The target is an RxLR effector protein from the Patescibacteria group, possibly a single domain of it: MKLGDFARKHKTLFWSTNAYDQLDERAVVEAVLNYGDWETVKELFSIIGIKRTAEVFREWTRPELSRTNYYPKITHYFRLYFDRYAH

The starting design is a 94-residue minibinder: MSLMEELLMLAEQAEELIEQMKALMIPSTSEEAKRKFRFWILMLSDTVDTIKRAAEEEDDENAAAKRRLLNFIRGFLREKIEEIRAEIERVRAQ

In silico complex, binder last:
Amino acid sequence: MKLGDFARKHKTLFWSTNAYDQLDERAVVEAVLNYGDWETVKELFSIIGIKRTAEVFREWTRPELSRTNYYPKITHYFRLYFDRYAH
Amino acid sequence: MSLMEELLMLAEQAEELIEQMKALMIPSTSEEAKRKFRFWILMLSDTVDTIKRAAEEEDDENAAAKRRLLNFIRGFLREKIEEIRAEIERVRAQ
């Protein structure tokens, strides 16, 4: 399954666009990890792999991110998860 | 059953599993199983604390984000409880 097809299937996570085939991997990972349920997160892992998802996540969570209204506990959970399962 | 009621039930199950894993942290348990249990004890303890804090908080301008996190935790915790139960039974059968 291509990322565009995945984004189309989960279009409620991508409310700011209808151009699903133009979404890059970073945009998809950010939306899924920020707003997806656990089943949707597992589906993403099956498409691009847990190692690649972790790489994108780690880049996304660098201190330069300015989003202050984000619920920070989700970032904490994914940090623990990827440290254990995605060396 | 409400989301919070379900989460509090899952938190209780997680607490039981934490104690069962602690009881298996003995010399006869393999090092591989002990590494899994140490990590799971840490992760479940943090998750239980998160649920209990959410139950005490008033919902306000962050209610939608809180609900999304709690829905994520429900799916995640259901899966981890089953995974941990299976490993505990495997270790006990050794």

The site is mostly helical and takes in two stretches of the target, one around Trp38 and Lys42, the other from Lys73 to Tyr85. It mixes aromatic side chains with positive charges. The binder's second helix lies along the latter stretch, and its third helix spans both. All structures and binding effects described here come from computation, not laboratory measurement.

The first candidate carries K36A, at a second-helix lysine that only grazes the target's Arg84. The variant shows greatly improved predicted binding and becomes the baseline. Ala36 makes just as little contact, while the binder's Trp40 gains packing against the target's Tyr85. Removing a positive charge near Arg84 may relieve repulsion.

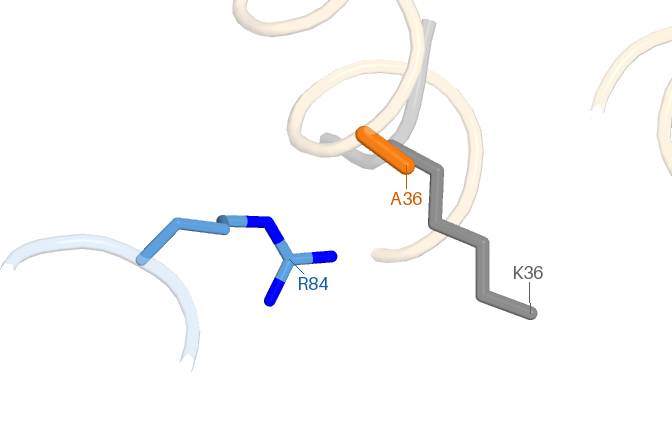
K36A beside the target's Arg84, with the old side chain in gray, the new one in orange and the target in blue. Only one of the repeated predictions is pictured each time, with dashes for its possible hydrogen bonds; the text counts only contacts that most of the models share.

L42F/F72V alters the binder's Leu42, which brushes the target's Leu80, and Phe72, which rests against the target's Asp37, Trp38 and Phe78. Under this pair, predicted binding is much worse. No reliable bound arrangement emerges. Losing the ring at position 72 is a plausible cause, though the changes cannot be separated.

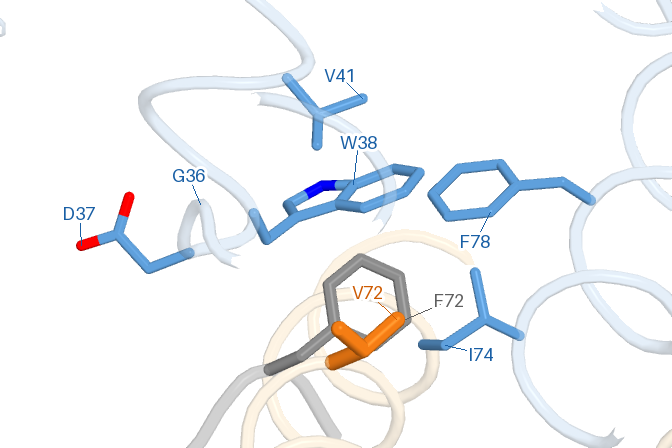
F72V among the target's Asp37, Trp38, Ile74 and Phe78.

F39S/K80L replaces the binder's Phe39, which lies across the target's Leu80, Arg84 and Tyr85, and Lys80, which skims the target's Trp38 and Tyr81. Following these changes, the target is expected to be bound less well than by the baseline. The binder shifts, with its new Leu80 meeting the target's Tyr85 and its Ser39 hardly reaching Arg84. The lost phenylalanine packing probably outweighs the gains.

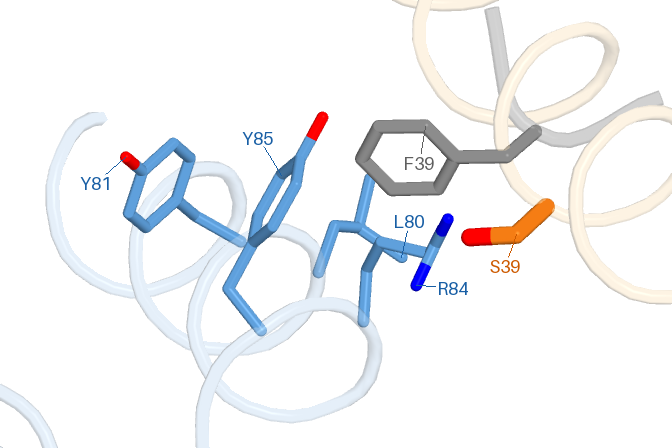
F39S with the target's Leu80, Tyr81, Arg84 and Tyr85.

F76Y/E79A falls on the third helix. There Phe76 contacts the target's Trp38 and Tyr81, while Glu79 hydrogen-bonds to Trp38 and forms a salt bridge with the target's Lys42. With these changes, modelled binding appears greatly diminished. Tyr76 keeps Trp38 but loses Tyr81, and Ala79 cannot make the glutamate's polar interactions. Either loss could be responsible.

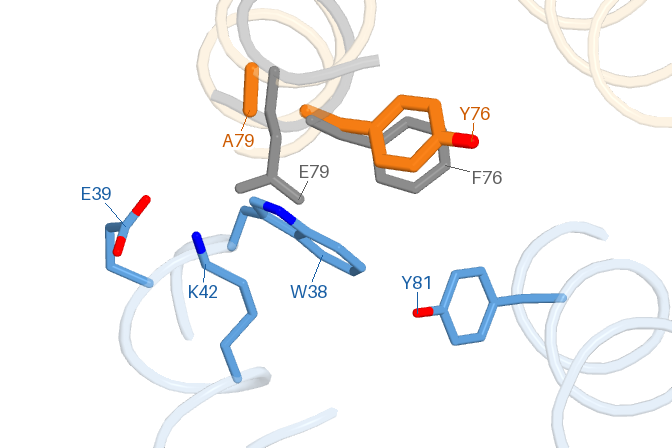
F76Y/E79A near the target's Trp38, Glu39, Lys42 and Tyr81.

F76Y/E79V replaces the same two binder residues that flank the target's Trp38. This variant shows sharply reduced predicted binding. Its placement is too uncertain to read contacts from. Valine also lacks the glutamate's charge, but the shared tyrosine remains an equally possible cause.

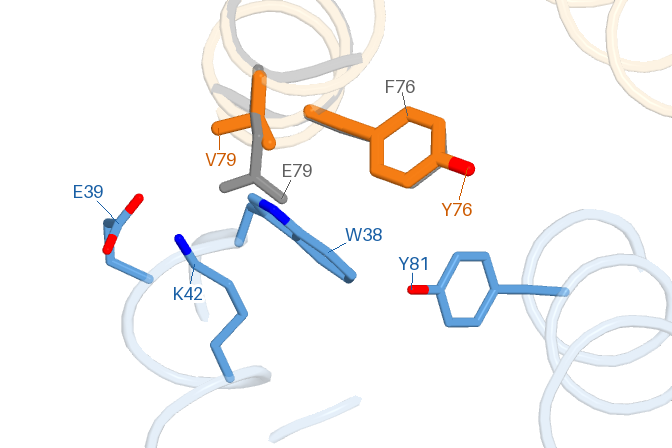
F76Y/E79V laid onto the baseline pose, by the target's Trp38, Lys42 and Tyr81.

A36S/F39E changes the binder's Ala36, at the fringe of the target's Arg84, and Phe39, which covers that arginine, Leu80 and Tyr85. Under A36S/F39E, computed binding is far worse. Ser36 hydrogen-bonds to Arg84 and Glu39 forms a salt bridge with it, yet position 39 no longer packs against Leu80 or Tyr85. Polar pairing seems a poor substitute for that nonpolar cover.

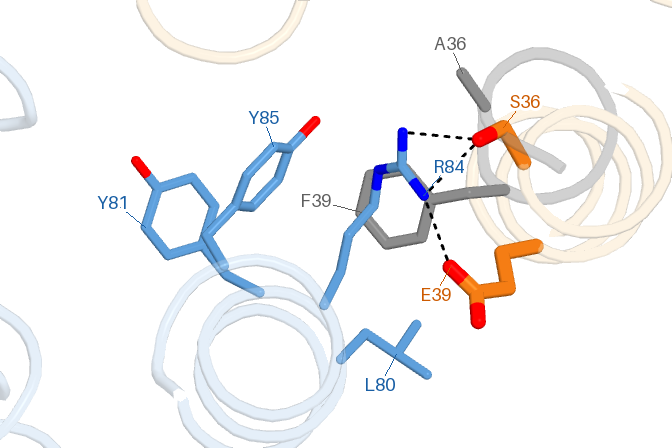
A36S/F39E facing the target's Leu80, Arg84 and Tyr85.

T50L/F72L replaces the binder's Thr50, hydrogen-bonded to the target's Lys73, and Phe72, seated against the target's Asp37, Trp38 and Phe78. The target is then predicted to be bound much less well than by the baseline. The complex cannot be modelled with confidence. Leucine offers neither a hydroxyl nor an aromatic face, and both may be missed.

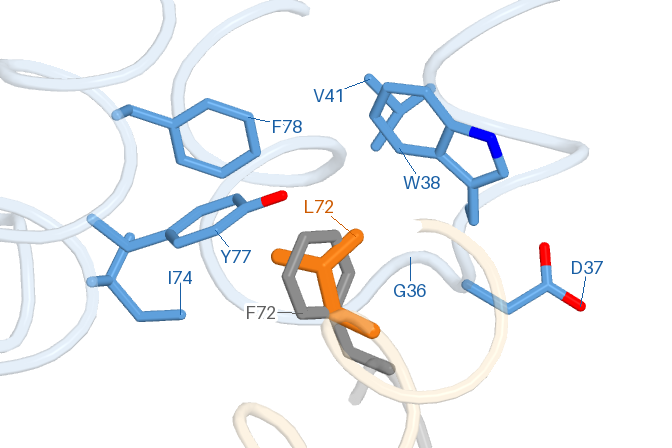
F72L surrounded by the target's Asp37, Trp38, Tyr77 and Phe78.

F39K/T50K puts lysines in place of the binder's Phe39, on the target's patch around Arg84, and Thr50, bonded to the target's Lys73. In their presence, predicted binding appears severely diminished. No dependable pose results. Each lysine would sit near a positive target residue, so repulsion may compound the lost packing.

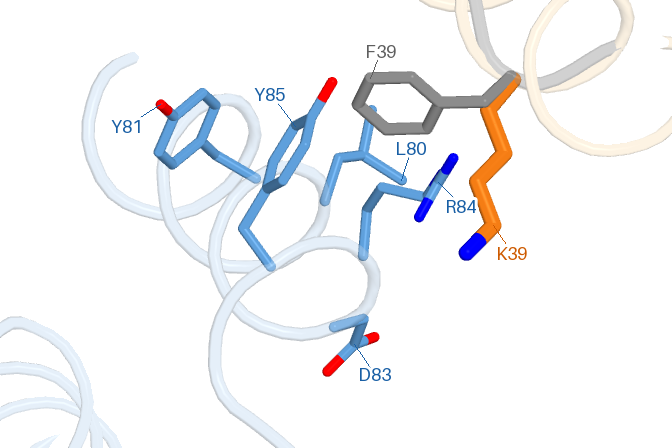
F39K laid onto the baseline pose, near the target's Leu80, Asp83, Arg84 and Tyr85.

L69E changes only the binder's Leu69, a third-helix residue leaning on the target's Lys73. The variant shows greatly reduced binding in the prediction, with no well-defined complex. Although glutamate could in principle pair with that lysine, the position apparently needs a nonpolar side chain, perhaps because a charge is costly to bury here.

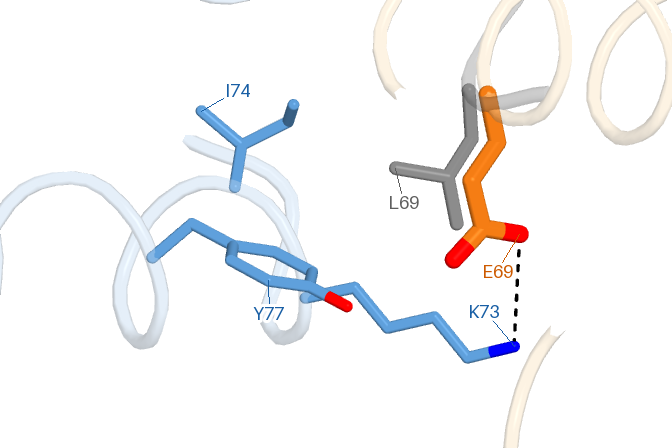
L69E next to the target's Lys73, Ile74 and Tyr77.

T47I/T50D replaces two second-helix threonines: Thr47 hydrogen-bonds to the target's Tyr77, and Thr50 to its Lys73. Under these changes, predicted binding is better, and both join K36A in the baseline. Asp50 forms a salt bridge with Lys73 and a hydrogen bond with Tyr77, while Ile47 packs against Tyr77 and bonds to it through the backbone. Charge pairing beside a nonpolar contact probably helps, though neither change is tested alone.

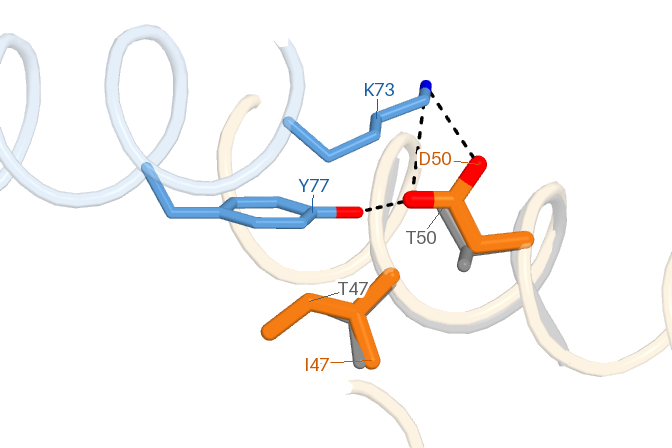
T47I/T50D with the target's Lys73 and Tyr77.

F76V shrinks the binder's Phe76, which spans the target's Trp38 and Tyr81. Following F76V, the target is expected to be bound far more weakly than by the baseline. Val76 retains only Trp38, suggesting that the ring's reach to Tyr81 matters.

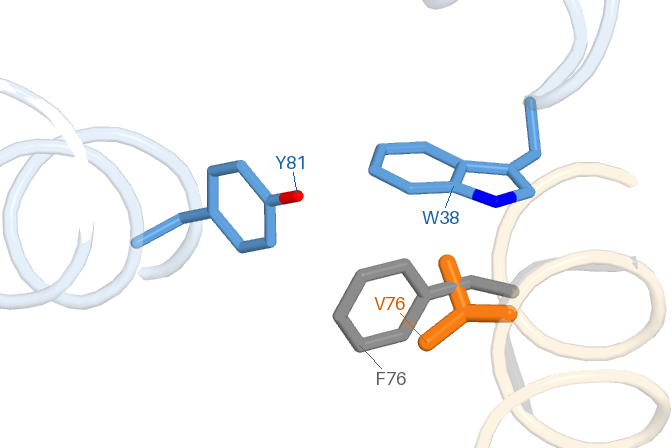
F76V alongside the target's Trp38 and Tyr81.

L42E puts a charge at the binder's Leu42, in marginal contact with the target's Leu80. In its presence, modelled binding appears essentially unaffected, and the change is not kept. Glu42 packs against Leu80, and the binder's Arg68 gains a hydrogen bond to the target's Tyr71. These contacts bring no evident benefit, and position 42 may simply be peripheral.

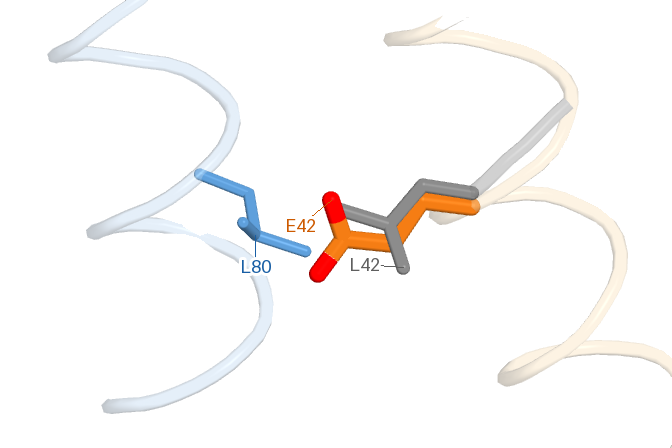
L42E beside the target's Leu80.

F39L swaps the binder's ring over the target's Leu80, Arg84 and Tyr85 for a smaller nonpolar group. The variant shows strongly reduced predicted binding. Leu39 meets the target's Asp83 and Arg84 instead, and the binder's Trp40 and Met43 lose their packing against the target's Tyr85 and Tyr77, respectively. Hydrophobicity alone seems insufficient, and the ring may also help seat its neighbors.

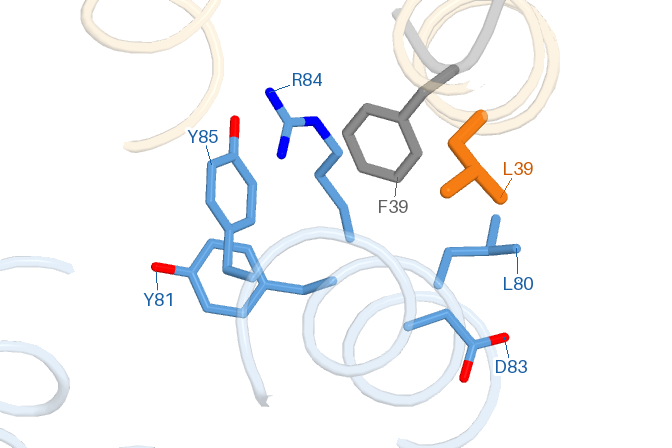
F39L among the target's Leu80, Asp83, Arg84 and Tyr85.

F39L/D50N removes that ring again, along with the binder's Asp50, the salt-bridge partner of the target's Lys73. Under this combination, computed binding is much worse. Asn50 hydrogen-bonds to the target's Lys73 and Tyr77 without the charge pairing, and Leu39 rests only on the target's Arg84. Since F39L is so damaging alone, the cost of D50N is unclear.

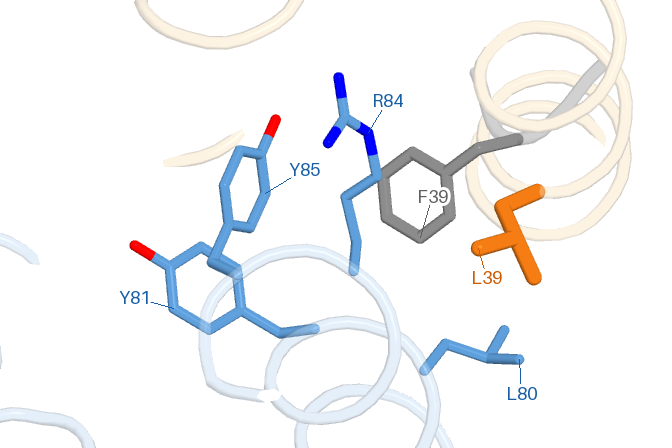
F39L with the target's Leu80, Tyr81, Arg84 and Tyr85.

F39M/M43V changes the binder's Phe39 and Met43, which share the target's Leu80, with Met43 also touching the target's Tyr77. Afterwards, the target is predicted to be bound far less well than by the baseline. There is no trustworthy pose to inspect, but altering adjacent helical turns may strip too much packing from around Leu80.

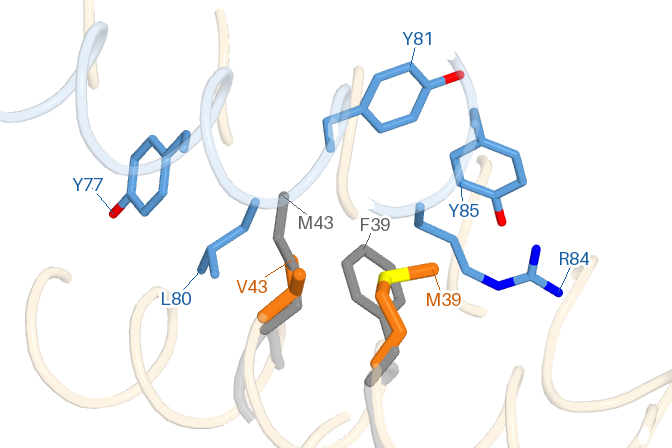
F39M/M43V near the target's Tyr77, Leu80, Arg84 and Tyr85.

F39M alone gives the binder a flexible chain where Phe39 meets the target's Leu80, Arg84 and Tyr85. In its presence, predicted binding appears greatly diminished. Met39 holds only Leu80, and the binder's Trp40 and Met43 lose packing as they do with F39L. This again points to a need for the broad, flat ring.

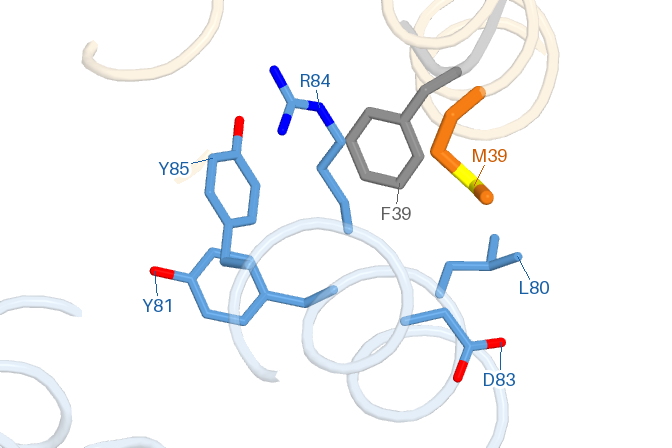
F39M facing the target's Leu80, Asp83, Arg84 and Tyr85.

L69F/K80L alters the binder's Leu69, now against the target's Lys73 and Tyr77, and Lys80, only just touching the target's Trp38 and Tyr81. The variant shows improved predicted binding and becomes the baseline. Phe69 keeps the same partners, and the binder's Leu80 grazes the target's Tyr85. Nearby, the binder's Ile73 gains contact with Tyr77 and its Glu83 hydrogen-bonds to Tyr85. A larger nonpolar surface at 69 or the removal of the lysine may settle the third helix, but the credit cannot be divided.

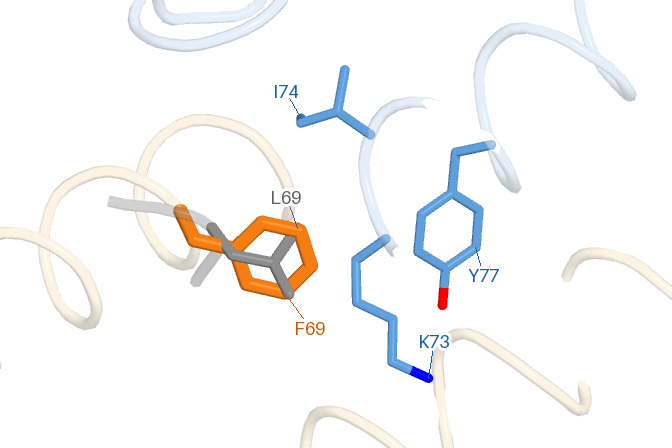
L69F by the target's Lys73, Ile74 and Tyr77.

F39I/E79P replaces the binder's Phe39, on the target's Leu80, Arg84 and Tyr85, and Glu79, bonded to the target's Trp38 and Lys42. Under these changes, predicted binding is far worse. Ile39 contacts the target's Asp83 and Arg84, much as leucine does, and Pro79 scarcely reaches Trp38. Both losses probably contribute, and proline may also strain the helix.

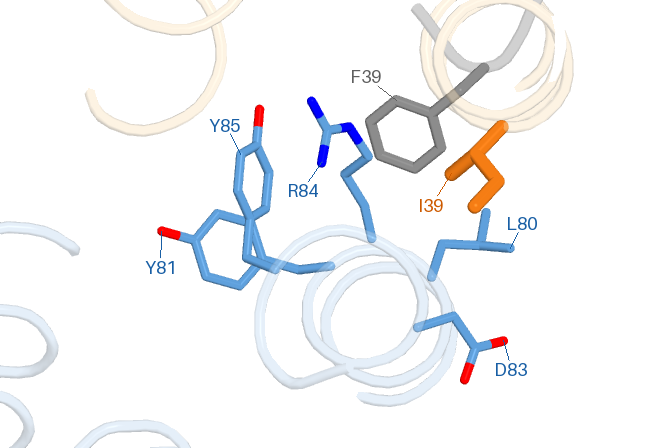
F39I with the target's Leu80, Asp83, Arg84 and Tyr85.

The best design overall carries K36A/T47I/T50D/L69F/K80L and is predicted to bind far better than the start, with a confidently modelled interface: MSLMEELLMLAEQAEELIEQMKALMIPSTSEEAKRAFRFWILMLSDIVDDIKRAAEEEDDENAAAKRRFLNFIRGFLRELIEEIRAEIERVRAQ

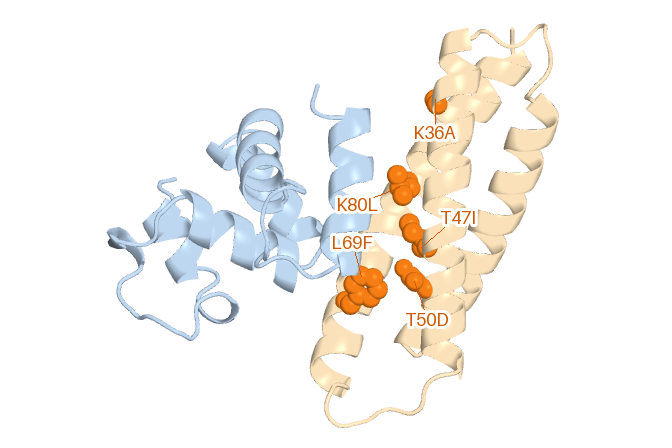
The final complex, with the target in pale blue, the binder in pale orange and the side chains that differ from the start as orange spheres.

The predictions favor a binder that lays aromatic rings on this target's nonpolar patches and sets acidic side chains beside its lysines. The clearest preference is for Phe39 over the target's Leu80, Arg84 and Tyr85, where even leucine and methionine fall well short. The binder's Phe76 should span the target's Trp38 and Tyr81. Its Phe72, against Trp38 and Phe78, also looks worth keeping, although it is only changed in pairs.

Around the target's Tyr77, the favored design presents nonpolar Met43, Ile47, Phe69 and Ile73. Its Asp50 pairs with the target's Lys73 and its Glu79 with the target's Lys42, though the support for both acids comes from combined changes. Binder position 36 does better with alanine than lysine, and position 42 tolerates glutamate. The predictions argue against shrinking the interface phenylalanines, putting an acid at position 69, placing positive charge near the target's Arg84, or trading the ring at 39 for a salt bridge.